The starting design is a nanobody (VHH) directed at the parvovirus coat protein VP1-like protein from Bacillales, possibly just one domain of it.

Target sequence: MQRRRRAGKGLCYPGYNWCGPGCSGPWGPTNQVDSCCKKHDDCYKRFGPTKQCDEMLLNCLQSQINPRTKMGRDARLFYNVMRLRYDLR

Starting nanobody: QVQLQESGGGLVQAGGSLRLSCTTSGRTLIIQLVSWFRQAPGEEREFVGAIMRVGGNTDYADSVKGRFTISRDNAKNTFYLQMNSLKTEDTAVYYCAATTMFFGSREPRYDYWGQGTQVTVSS

All structures and binding effects here are predicted, not measured. Residues are numbered sequentially along each chain, not by an antibody scheme.

The nanobody's CDR3 sets Phe102 and Phe103 against the target's helices, while its Pro108 and Tyr110 lie along the target's N-terminal loop around Gly8 and Lys9. Leu33 in CDR1 and Met52 in CDR2 cover target Leu11 and Pro21, and binder Asp59 forms a salt bridge with target Lys9. This design is the first incumbent, the best so far, on which a candidate is built and against which it is judged.

## Candidate 1: G55A/R106K

Gly55 in CDR2 has no stable contact, and Arg106 in CDR3 only grazes target Gly22 and Ser24. With G55A/R106K, the nanobody is predicted to be a far better binder, and it becomes the incumbent.

Ala55 rests on target Tyr13, while Lys106 stays peripheral. Binder Glu107 and Pro108 gain contact with target Gly8, and Tyr110 gains a backbone hydrogen bond to target Arg6. The added methyl and a better seated CDR3 may both help.

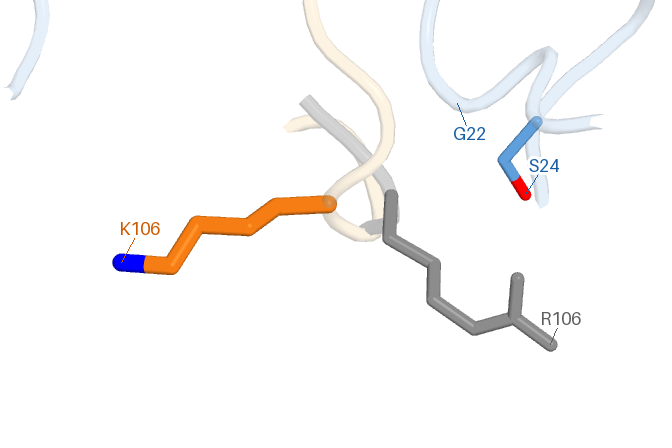
R106K near target Gly22 and Ser24, with the old side chain gray, the new one orange and target residues blue. Here and below, any dashes link polar atoms that lie close in one sampled model; the text follows the consensus of the predictions, so the two can differ.

## Candidate 2: R27N

Arg27 in CDR1 lies against target Leu88. The modelled interaction is essentially undisturbed by R27N, and the incumbent stays. Asn27 hardly reaches that leucine, suggesting the contact matters little.

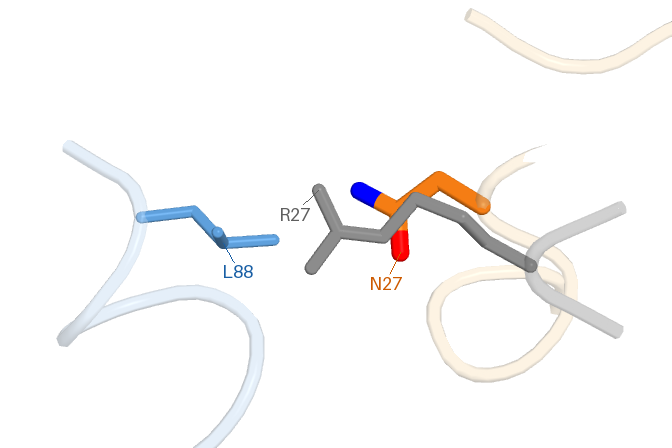
R27N beside target Leu88.

## Candidate 3: L33R/E107G

Binder Leu33 covers target Gly10, Leu11 and Pro21, and Glu107 leans on target Gly8. Against the incumbent, L33R/E107G is predicted to be far worse and is dropped.

Arg33 hydrogen-bonds to the target backbone at Gly8 and Lys9 but leaves Gly10, and Gly107 touches almost nothing. Placing a charge on a nonpolar patch may cost more than the bonds repay, and glycine may loosen CDR3.

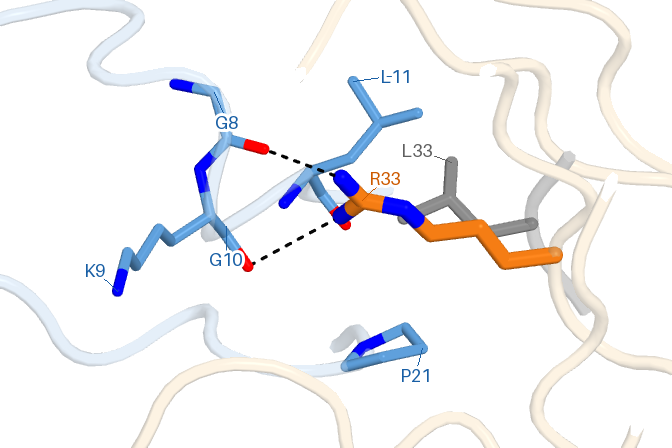
L33R among target Gly8, Lys9, Gly10, Leu11 and Pro21.

## Candidate 4: Y110F

Tyr110 in CDR3 rests on target Gly8 and hydrogen-bonds to the target backbone at Arg6 and Lys9. With Y110F, binding is expected to stay level, so the incumbent remains. Phe110 loses only the Lys9 bond, which suggests the hydroxyl is dispensable.

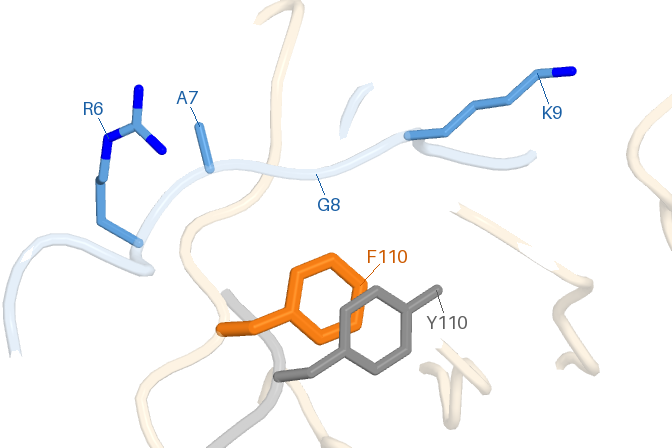
Y110F along target Arg6 to Lys9.

## Candidate 5: A55G/K106S

Binder Ala55 touches target Tyr13, and Lys106 brushes target Gly22. With A55G/K106S, affinity is predicted to decrease, and neither mutation is kept.

Gly55 lets go of the tyrosine, and CDR3 loses contacts with target Arg6 and Gly8. Ser106 is as peripheral as lysine, so the missing methyl is the simpler explanation, though it is not tested alone.

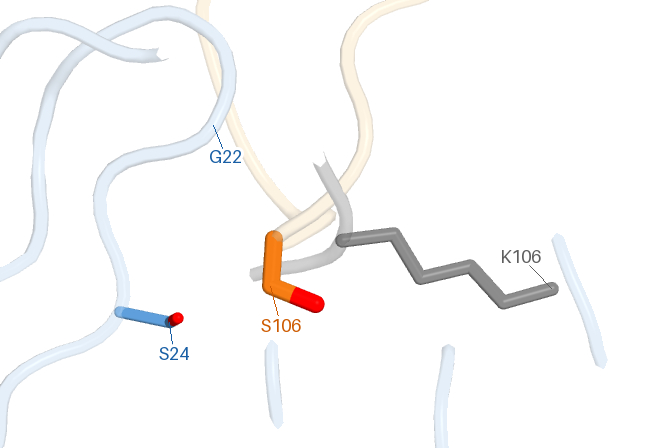
K106S near target Gly22 and Ser24.

## Candidate 6: M101E

Met101 in CDR3 only skims target Pro21 and Arg85. M101E gives a better predicted binder, which takes over as incumbent.

Glu101 itself makes little contact, but neighbouring Phe102 now reaches target Gly20 and Pro21, and Phe103 reaches target Val81. The benefit may come from this repacking or from general attraction to a positively charged target, since no salt bridge appears.

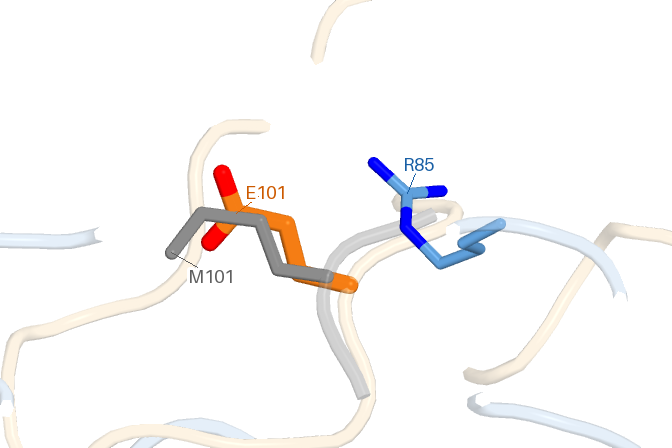
M101E near target Arg85.

## Candidate 7: E101M/Y110E

Binder Glu101 grazes target Pro21, while Tyr110 holds target Arg6, Gly8 and Lys9. E101M/Y110E severely undermines the predicted interaction and is discarded.

The candidate cannot be placed reliably, so its contacts are unknown. Restoring Met101 should only undo the previous gain, which points to the loss of the ring at 110 as a further cost.

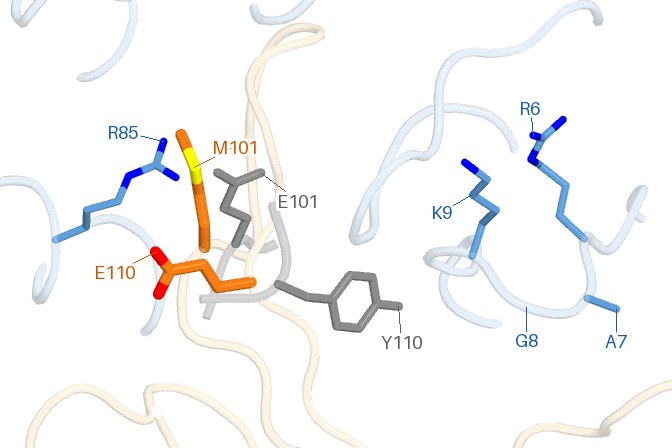
E101M/Y110E with target Arg6 to Lys9 and Arg85.

## Candidate 8: M52V

Met52 in CDR2 spans target Leu11, Cys12, Tyr13 and Pro21. M52V is computed to be far worse than the incumbent, so methionine stays.

Val52 reaches only target Leu11 and Tyr13, and binder Phe102 slips off target Gly20 and Pro21. A short, branched side chain probably cannot fill this space or support the nearby CDR3 packing.

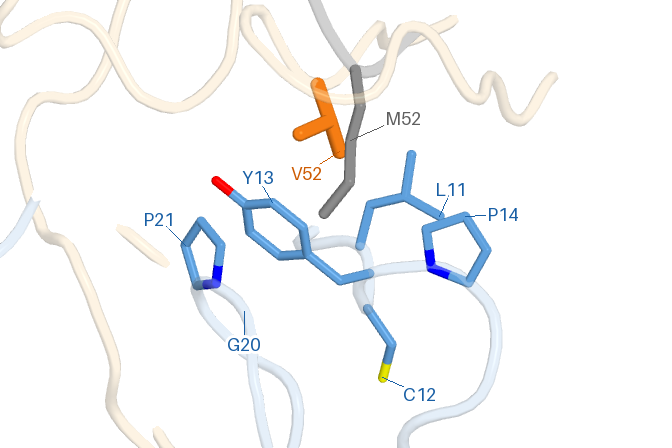
M52V against target Leu11, Cys12, Tyr13 and Pro21.

## Candidate 9: A55Y/P108V

Binder Ala55 sits on target Tyr13 and Pro14, and Pro108 nestles against target Gly8, Lys9, Gly10 and Pro21. With A55Y/P108V, binding is expected to fall sharply, and the incumbent holds.

Tyr55 adds contact with target Leu77 and a hydrogen bond to target Asp74. Val108 keeps the backbone bond to target Gly8 but no longer rests on it, and both Phe102 and Phe103 lose contacts. Losing proline's rigidity may unsettle CDR3, or the bulky tyrosine may disturb the fit.

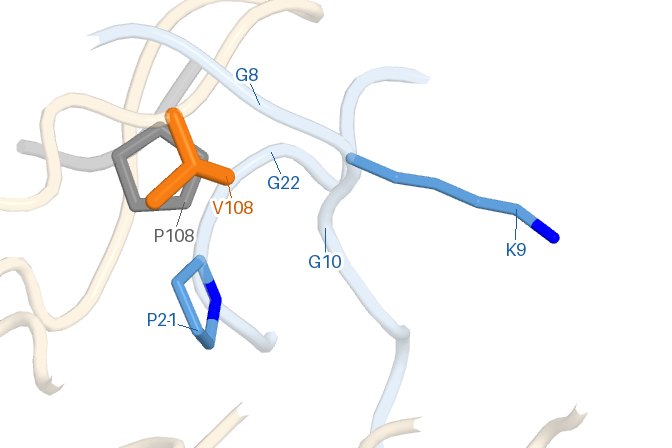
P108V against target Gly8, Lys9, Gly10 and Pro21.

## Candidate 10: L33F/R109N

Binder Leu33 covers target Gly10, Leu11 and Pro21, while Arg109 in CDR3 lies against the like-charged target Arg6. With L33F/R109N, predicted affinity drops steeply, and the pair is set aside.

Phe33 loses target Gly10, and Asn109 has no lasting contact. Any relief of repulsion seems outweighed by an oversized ring at 33, the lost packing at 109, or both.

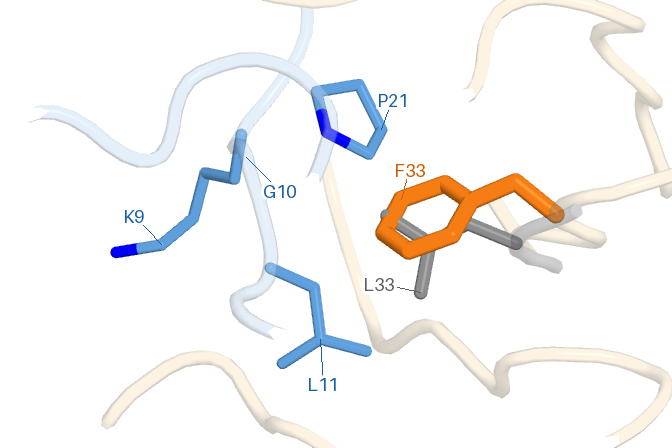
L33F beside target Gly10, Leu11 and Pro21.

## Candidate 11: S35W/F103Q

Ser35 in CDR1 just reaches target Lys9. Binder Phe103 sits in a pocket of target Cys37, His40, Leu57, Phe78, Val81 and Met82. S35W/F103Q makes a far poorer predicted binder and is not kept.

Gln103 retains only target His40, and Trp35 presses on target Lys9. The nanobody shifts, and its Asp59 salt bridge breaks. A polar amide probably suits the greasy pocket poorly, and tryptophan may add crowding.

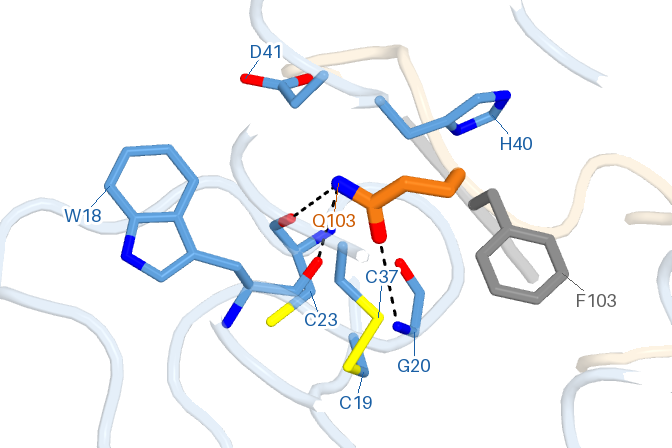
F103Q near target Cys37, His40 and Asp41.

## Candidate 12: D59Y/E107I

Asp59 in CDR2 pairs with target Lys9, and binder Glu107 touches target Gly8. D59Y/E107I weakens the modelled interaction, leaving the incumbent in place.

Tyr59 hydrogen-bonds to the backbone of target Cys12, and Ile107 contacts target Arg6, Ala7 and Lys9. However, the nanobody moves, and its Leu33 and Met52 lose some packing. The new contacts apparently do not repay that loss and the missing salt bridge.

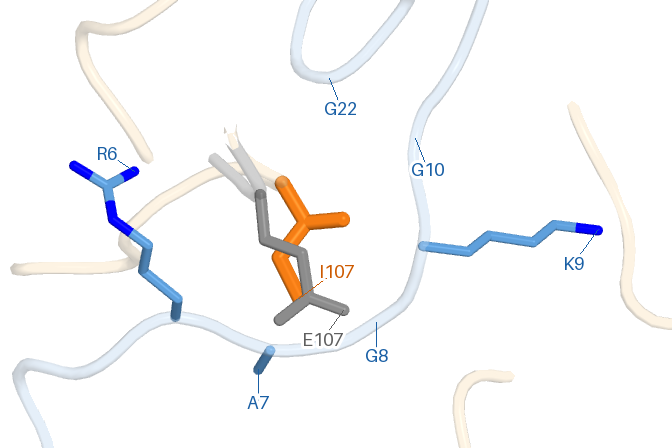
E107I along target Arg6 to Gly10.

## Candidate 13: Q32H/V54I

Gln32 in CDR1 and Val54 in CDR2 only brush target Val81 and Leu77, respectively. Q32H/V54I is predicted to improve on the incumbent and replaces it.

His32 settles on target Val81, and Ile54 on target Tyr13 and Leu77. Slightly larger side chains plausibly close gaps over this hydrophobic surface, though their shares of the gain cannot be separated.

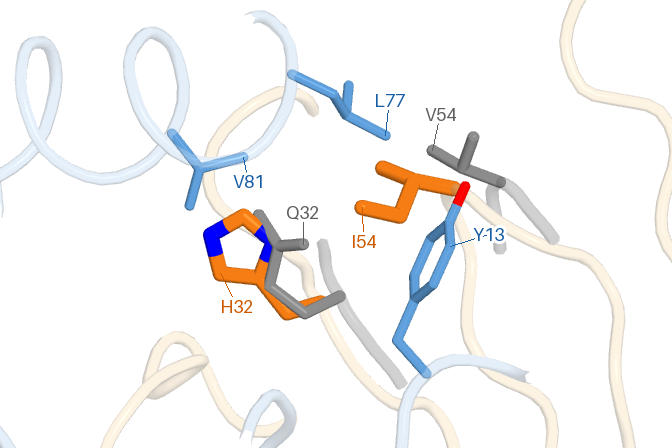
Q32H/V54I with target Tyr13, Leu77 and Val81.

## Candidate 14: L33E

Binder Leu33 still covers target Gly10, Leu11 and Pro21. With L33E, binding is expected to decrease, so leucine is retained.

Glu33 loses target Gly10, the pose changes, and binder Asp59 parts from target Lys9. Together with the arginine and phenylalanine candidates, this single mutation suggests the patch prefers a medium-sized aliphatic side chain.

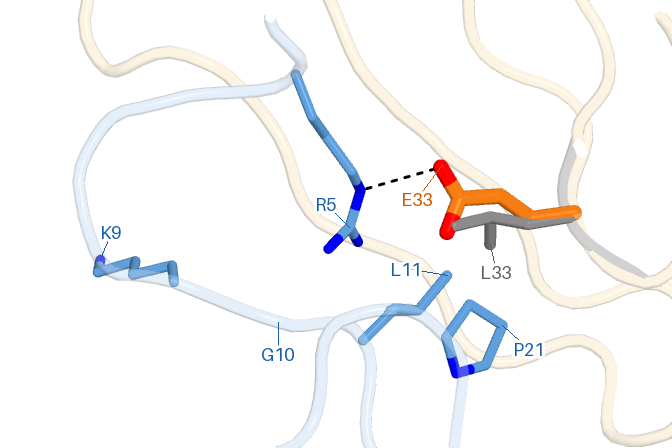
L33E near target Lys9, Gly10, Leu11 and Pro21.

## Candidate 15: Y110T/D111Q

Binder Tyr110 engages target Arg6, Gly8 and Lys9, while its neighbour Asp111 skims that arginine. With Y110T/D111Q, affinity is predicted to fall greatly, and the incumbent stands.

No reliable pose emerges to explain the result. Since phenylalanine is tolerated at 110, a need for the ring is plausible, although both nonaromatic replacements come with a second mutation.

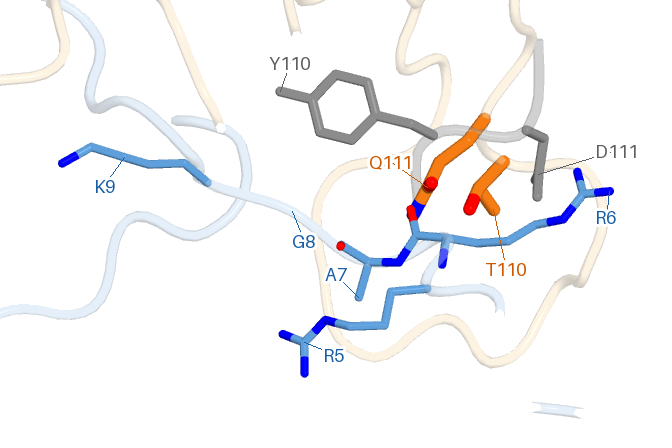
Y110T/D111Q laid onto the incumbent's pose, beside target Arg5 to Lys9.

## Candidate 16: H32A/F103G

Binder His32 rests on target Val81, and Phe103 fills the pocket between the target's helices. H32A/F103G yields a poorer predicted binder and is not carried forward.

Ala32 loses the valine, Gly103 leaves the pocket, and binder Phe102 trades several contacts for target Arg85. Lost hydrophobic packing is the likely cause, and both mutations may contribute.

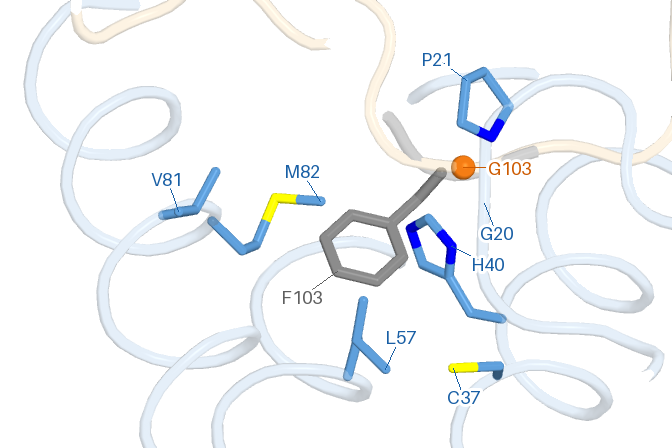
F103G with target Cys37, His40, Leu57, Val81 and Met82.

## The final design and what the target wants

The best design is candidate 13, which carries Q32H/V54I/G55A/M101E/R106K. It is predicted to bind far better than the start, with a confidently modelled interface.

Final nanobody: QVQLQESGGGLVQAGGSLRLSCTTSGRTLIIHLVSWFRQAPGEEREFVGAIMRIAGNTDYADSVKGRFTISRDNAKNTFYLQMNSLKTEDTAVYYCAATTEFFGSKEPRYDYWGQGTQVTVSS

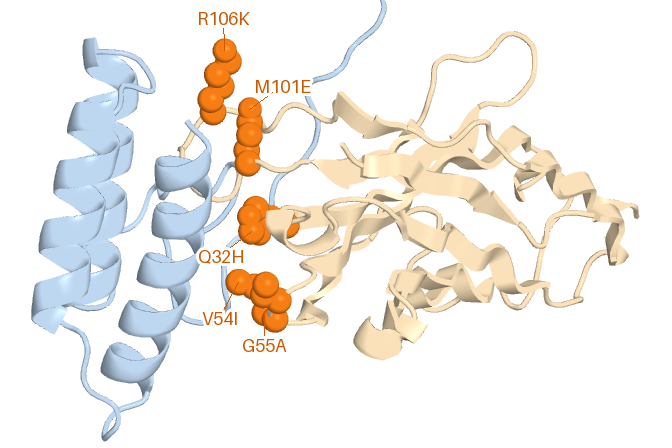
The final complex, with the target pale blue, the binder pale orange and side chains that differ from the start as orange spheres.

The predictions favor a binder that holds both the target's helices and its N-terminal loop. On the helices, that means aromatic Phe102 and pocket-filling Phe103. Along the loop, it means an aromatic ring at binder position 110, probably proline at 108, and Asp59 opposite target Lys9. Between them, aliphatic Leu33 and long, flexible Met52 suit the patch around target Leu11.

Predicted gains come at lightly engaged binder positions: glutamate at 101 and, as pairs, Ala55 with Lys106 and His32 with Ile54. The predictions argue against shortening Met52 or putting a charge at 33. Less certainly, because the mutations are paired, they also disfavor extra bulk at 33 and removing the rings at 103 and 110. Added hydrogen bonds appear to be a poor trade when they cost existing packing.